A nanobody against a Geothrix monooxygenase family protein

A surface that mixes charged and greasy groups poses a double problem: a binder must cover the nonpolar parts while compensating any charge it strips of water. The site considered here, on an antibiotic biosynthesis monooxygenase family protein from Geothrix, is of this kind, with helices and a strand that carry arginines among hydrophobic side chains.

Target sequence: MSDVFLDPSREPGLYFLHDCFVVPEADRAAFTDRMEQNLAFIRTLPGFRGHLVLEQRDGASTFNLVTLAAWASREAYGDAGRQVRTHYQRLGFDLPAALKRWGVEMVRGTYQARRPQDFPAV

Starting nanobody (VHH): DVQLVESGGGVVQPGGSLRLSCVASGYSIRYHSNGWYRQAPGKEREKVAHIQLTSNTNYADSAKGRFTISRDESKNTVYLQMNSLRPEDTAAYYCRATDFFGDDSYWGQGTLVTVSS

Predicted starting complex, target first:
Amino acid sequence: MSDVFLDPSREPGLYFLHDCFVVPEADRAAFTDRMEQNLAFIRTLPGFRGHLVLEQRDGASTFNLVTLAAWASREAYGDAGRQVRTHYQRLGFDLPAALKRWGVEMVRGTYQARRPQDFPAV
Amino acid sequence: DVQLVESGGGVVQPGGSLRLSCVASGYSIRYHSNGWYRQAPGKEREKVAHIQLTSNTNYADSAKGRFTISRDESKNTVYLQMNSLRPEDTAAYYCRATDFFGDDSYWGQGTLVTVSS
């Protein structure tokens, strides 16, 4: 089992996928179930380093659920993306249609740690 | 295989409007985020507007209130409506698509916008 314990100072190539969601109450169970299945898949992929699923507790953010997945490198992230595409095809899962049906808003970004002097990005 | 073709550029007077179109082929825009970028002579290419997979948008400060990005999945097309054009908007405008899976991205050939009196 991958640890969620991440230390960018010790792993300078870490590459992060950060998704922010607005998940409506009516379809939250369906969204969450699919999300958990997808996370179980990505744990099997080379270069996976961990993930967090964070639910909003308070504050002004419009996003009620946020995820962060960590990959050993940008290359590992790219390779994983191709595998996830193939996986969704095998399942017959149409992500854009599902997000629209559930009314889910999603903002995706990719990131690296901000300490380039100690562990510069390659 | 994947192609993005921009159109709708031209010469307009200050205060005018243009609508740029970016027609995609070889893939469905449903699985991409899309953006418009521009490059003025002697300057670096800069983001103008971006639309996420679920239609959330963001704009450069210079475009806010004047430009609107949108897309029509049935026509596999992304648009940039440009209003209240200024001479500093003169640039080549490029469409960009970024694959949701793994960040592969693609660029169009560009369409020229010239704003002058």

Residues are numbered sequentially along each chain, not by an antibody scheme. All structures and binding outcomes here are computed predictions, not measurements. Each trial makes two replacements in the baseline, the best design so far, and is judged against it.

At the outset, the binder's CDR1 loop meets target D94 and P96, and CDR2 lies against the target strand around M106. CDR3 reaches both that strand and the helix bearing target R85.

Trial 1. The CDR3 replacements F100→W and D103→E rank worse. Tryptophan keeps phenylalanine's packing on target L95, M106 and R108, and the backbone hydrogen bond to R108. E103 still touches target Y77, adding a salt bridge to R74 and bonds to Y15 and T110. These richer contacts do not explain the decline.

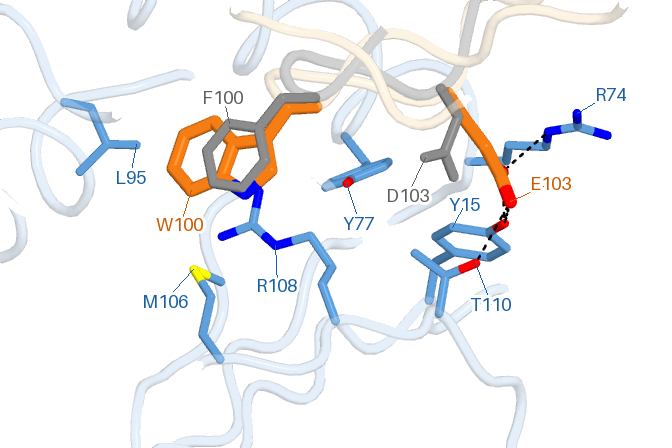
F100→W and D103→E near target R74, Y77, L95, M106 and R108, with old side chains gray, new ones orange and target residues blue. In every panel, a dashed line is a polar contact in that particular model; the text counts only contacts that most of the models share.

Trial 2. With N56→R in CDR2 and D99→M in CDR3, computed binding goes down sharply. N56 had rested on target V107, and D99 had paired with target R85. The new complex is too uncertain for contacts to be read, but removing an acid and adding a base plausibly suits an arginine-rich site poorly.

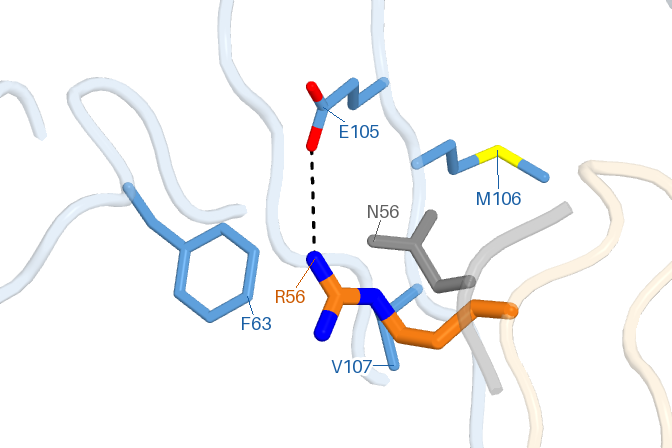
N56→R beside target E105, M106 and V107.

Trial 3. R30→K in CDR1 and F101→V in CDR3 are predicted to be strongly deleterious. Lysine preserves the salt bridge to target D94 but leaves P96. Valine still lies against target G81, V84 and R85, yet falls short of Y88. A ring may be needed to cover this helix face, where glycine leaves room, though either replacement could contribute.

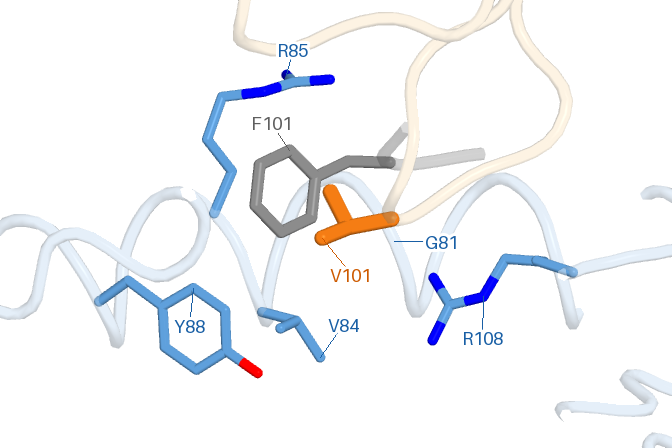
F101→V with target G81, V84, R85 and Y88.

Trial 4. Y31→L in CDR1, combined with D99→E, is predicted to be neutral. Leucine stays on target P96 but cannot supply tyrosine's hydrogen bond to D94, while the longer acid keeps the salt bridge to target R85. Binder Q52 and F101 gain contact with target R108 and L95, respectively. The hydrogen bond seems dispensable, and the starting design remains the baseline.

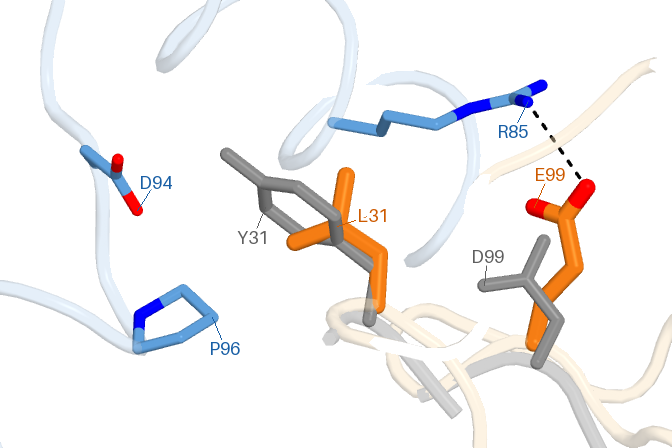
Y31→L and D99→E with target R85, D94 and P96.

Trial 5. The pair F101→W and D103→E ranks lower. The indole retains phenylalanine's helix contacts and adds target L95, while E103 trades packing on target Y77 for a salt bridge to R74. E103 is common to this decline and that of trial 1, making it a suspect, although both also introduce a tryptophan.

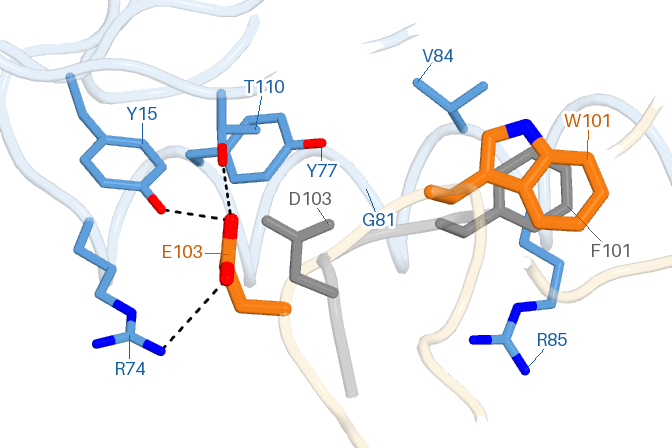
F101→W and D103→E with target R74, Y77, G81, V84 and R85.

Trial 6. Together, R30→K and F101→Y are expected to hurt. K30 again holds target D94 and gives up P96. Tyrosine covers the same helix face as phenylalanine, adding target L95 and a hydrogen bond between its backbone and that of R82. The lost proline contact might matter, but the effects cannot be separated.

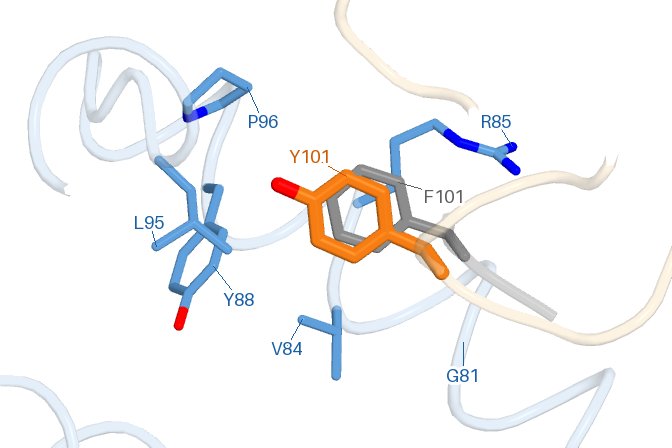
F101→Y with target G81, V84, R85, Y88 and L95.

Trial 7. A design carrying D99→I and F100→L ranks far worse. Isoleucine only grazes target R85, where aspartate made a salt bridge. Leucine keeps the backbone bond to target R108 and contact with L95, but its side chain leaves M106 and R108 for P96. Depriving R85 of its counter-charge is a likely cost, alongside the shifted packing.

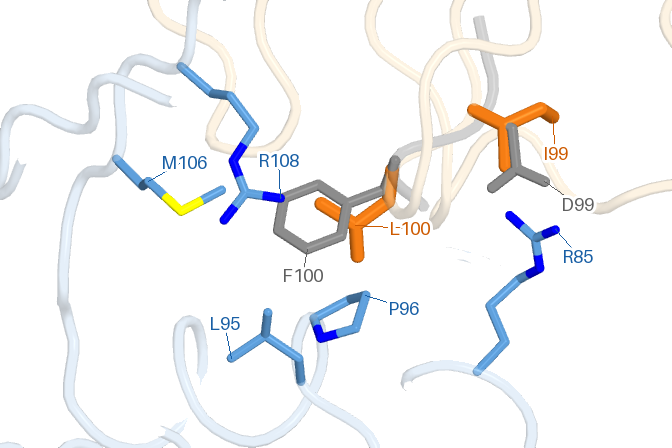
D99→I and F100→L with target R85, L95, P96, M106 and R108.

Trial 8. Computed binding goes down when R30→K is paired with L53→F in CDR2. This time lysine keeps both target D94 and P96. Phenylalanine extends leucine's contact with P96 to target L99, while binder T54 loses L99. The ring may simply displace a neighbor, with little net gain in buried surface.

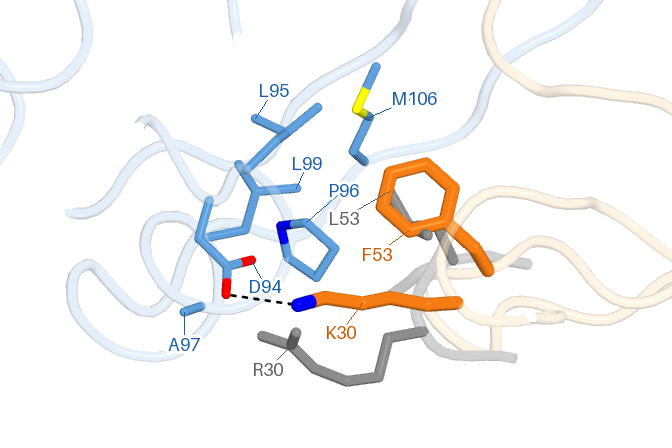
R30→K and L53→F with target D94, P96 and L99.

Trial 9. F101→Y with D103→G ranks higher and becomes the baseline. Tyrosine preserves the contacts with target G81, V84, R85 and Y88. Glycine gives up packing on target Y77 and bonds to R74 through its backbone. Elsewhere, binder N56 exchanges target V107 for a bond to the M106 backbone, and binder Y31 loses its bond to D94. Since Y101 also appears in the decline of trial 6, glycine's flexibility is an appealing but unproven explanation.

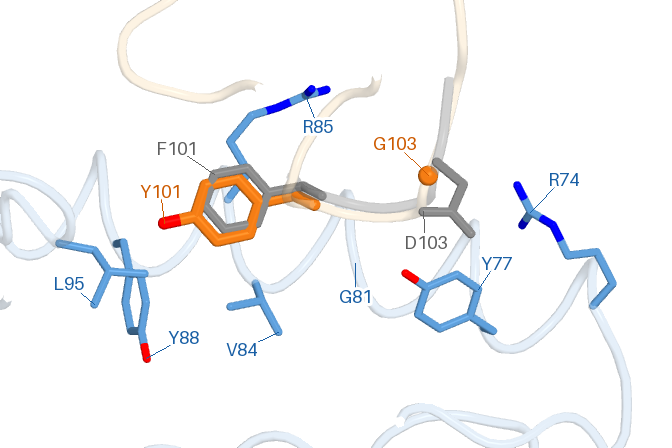
F101→Y and D103→G with target R74, Y77, V84, R85 and Y88.

Trial 10. R30→K and F100→V leave computed binding about level, so neither is kept. The salt bridge to target D94 persists. Valine loses the ring's packing on target L95, M106 and R108 but retains the backbone bond to R108. New hydrogen bonds, from binder Y31 to D94 and binder Q52 to the R108 backbone, may compensate. A ring at position 100 appears optional.

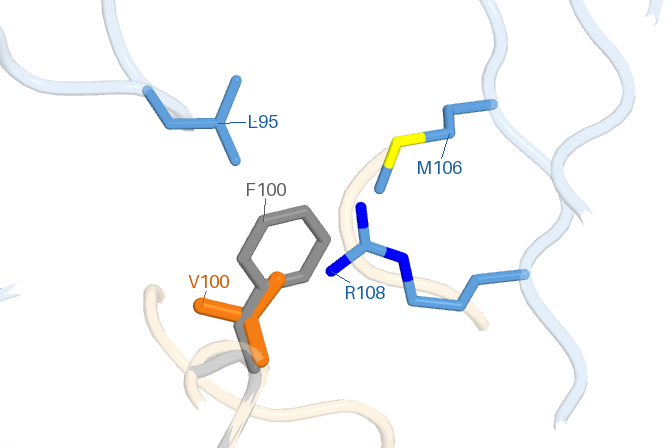
F100→V with target L95, M106 and R108.

Trial 11. Introducing R30→N and F100→E is expected to hurt greatly. No reliable arrangement of the complex emerges, so only the old contacts offer clues. Asparagine lacks the charge that paired with target D94, and glutamate would bring a carboxylate toward nonpolar target L95 and M106. Either could be costly.

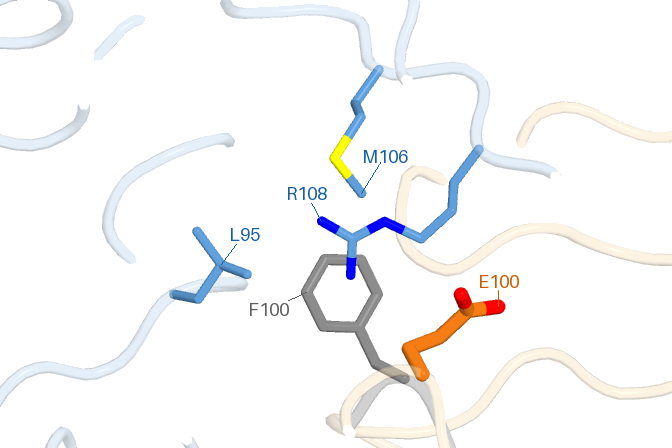
F100→E near target L95, M106 and R108.

Trial 12. The CDR3 replacements G102→H and D104→W rank far lower. In the baseline, G102 bonds to target R74 through its backbone and D104 pairs with target R82. Both interactions disappear: histidine rests on target G78, and tryptophan on R74 and G78. Bulk seems a poor substitute for polar partners along this helix.

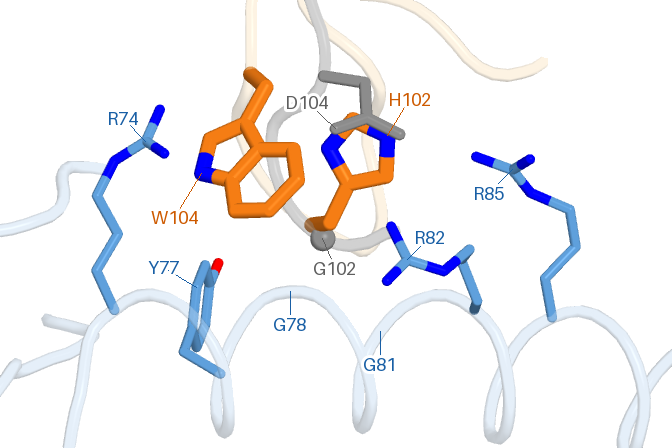
G102→H and D104→W with target R74, G78 and R82.

Trial 13. N56→Q and G102→D are predicted to be beneficial, and both carry forward. Glutamine exchanges the bond to the target M106 backbone for packing on E105 and V107. D102 retains the backbone bond to target R74, packs on G78 and R82, and forms salt bridges with R82 and R85. Binder D104 also gains a salt bridge to R74, and binder Q52 a bond to the R108 backbone. Charge complementarity is a plausible cause, though Q56 may share the credit.

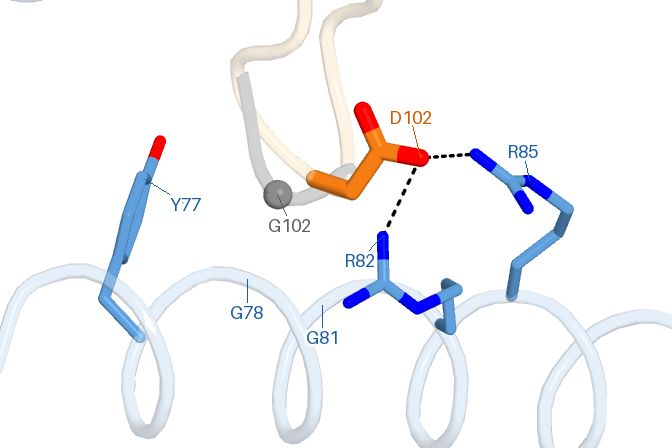
G102→D with target G78, R82 and R85.

Trial 14. With Q52→E in CDR2 and F100→H, computed binding goes up, giving a new baseline. Glutamate keeps glutamine's contact with target V107 and its bond to the R108 backbone. Histidine retains target L95, M106 and the backbone bond, and exchanges packing on R108 for a further hydrogen bond to it. Binder Y101 gains target L95, while binder L53 leaves P96. A polar ring may suit this border between grease and charge, but the added acid could also help.

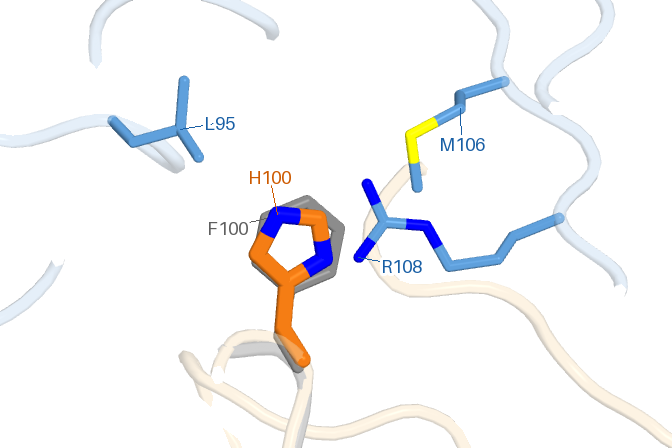
F100→H with target L95, M106 and R108.

Trial 15. D99→H plus G103→D ranks much worse. Histidine touches and hydrogen-bonds to target R85, but the salt bridge is gone. D103 pairs with target R74 and packs on Y77, replacing glycine's backbone bond. Meanwhile binder D102 loses its hold on target R74 and G78, and binder Y101 leaves G81. The new salt bridge may come at the price of unseating the loop.

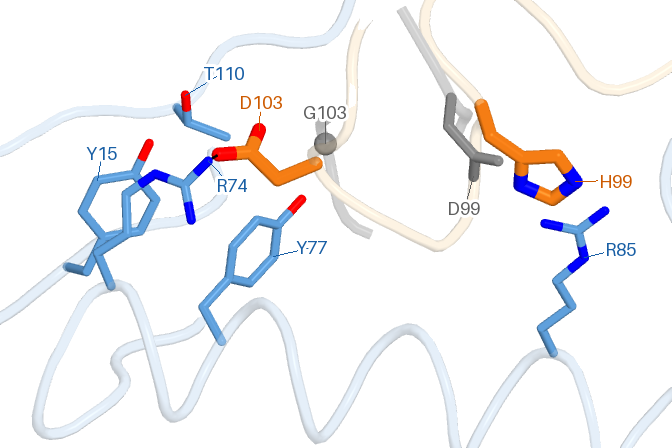
D99→H and G103→D with target R74, Y77 and R85.

Trial 16. For E52→I and D102→E, the predicted effect is severely deleterious. Isoleucine loses the bond to the target R108 backbone and only brushes M106 and V107. E102 keeps target R74 and R85 but leaves G78, and neither it nor binder D104 now forms a salt bridge with R82. One extra methylene may upset the charge network, although the loss at position 52 could matter as much.

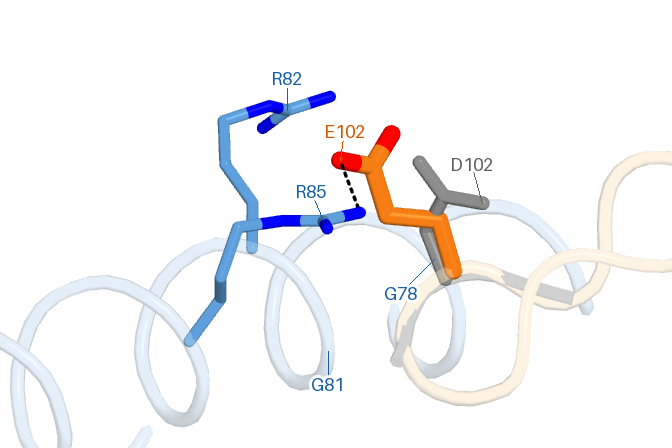
D102→E with target G78, R82 and R85.

Trial 17. The CDR2 replacements L53→I and Q56→V rank level with the baseline and are not adopted. Isoleucine adds target L99 to leucine's contact with M106, and valine adds target V107 to glutamine's contact with E105. Binder Y101 loses target L95. This edge appears tolerant, with little reward for extra nonpolar contact.

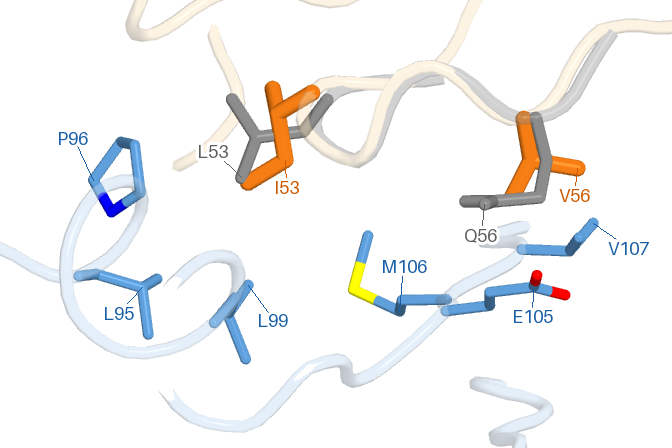
L53→I and Q56→V with target L99, E105, M106 and V107.

Trial 18. L53→I, now with T98→I in CDR3, is expected to make no appreciable difference. I53 again adds target L99 to M106, and neither residue at position 98 touches the target consistently. With its partner off the interface, the result suggests that leucine and isoleucine are interchangeable at 53.

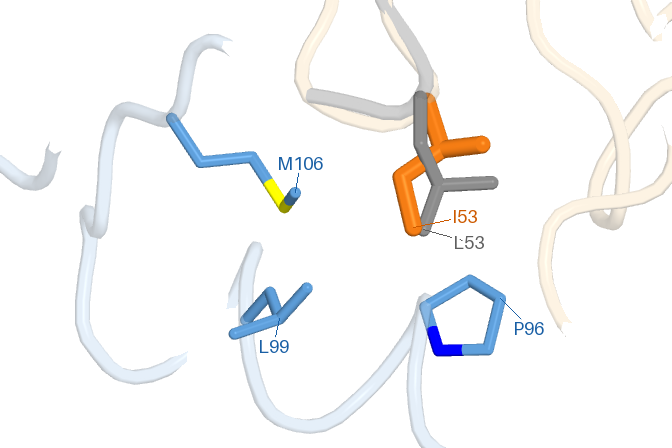
L53→I with target P96, L99 and M106.

The best design is that of trial 14, carrying Q52→E, N56→Q, F100→H, F101→Y, G102→D and D103→G. It ranks far better than the start, and its interface is predicted with confidence.

Final sequence: DVQLVESGGGVVQPGGSLRLSCVASGYSIRYHSNGWYRQAPGKEREKVAHIELTSQTNYADSAKGRFTISRDESKNTVYLQMNSLRPEDTAAYYCRATDHYDGDSYWGQGTLVTVSS

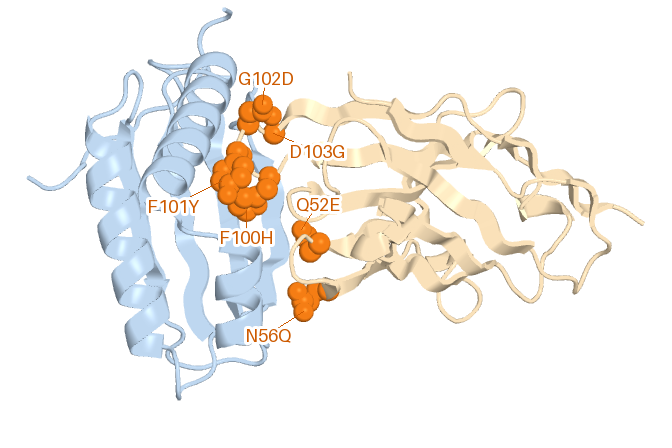
The final complex, with the target pale blue, the binder pale orange and side chains that differ from the start as orange spheres.

Because every replacement comes paired, preferences at single positions remain inferences. The predictions favor a CDR3 that answers target R74, R82 and R85 with acids: aspartate or glutamate at binder 99, and aspartate at 102 and 104. Placement appears to matter as much as charge, since glycine is favored at 103 even though acids there can reach R74. Binder 101 is best given phenylalanine or tyrosine to span the helix from target G81 to Y88. Binder 100 keeps a backbone bond to target R108 in every readable complex, and histidine there combines hydrogen bonding with packing on L95 and M106.

Around this core, the predictions favor a base at binder 30 for target D94, preferably arginine, and a polar residue at 52 for the target R108 backbone. Binder T54 holds target L99 and the M106 backbone throughout the starting and final designs, while binder 31, 53 and 56 tolerate modest changes. The choices to avoid, on this evidence, are losing the acid at 99, shrinking 101 to valine, lengthening the acid at 102, putting bulky rings at 102 and 104, and placing glutamate at 100 or arginine at 56.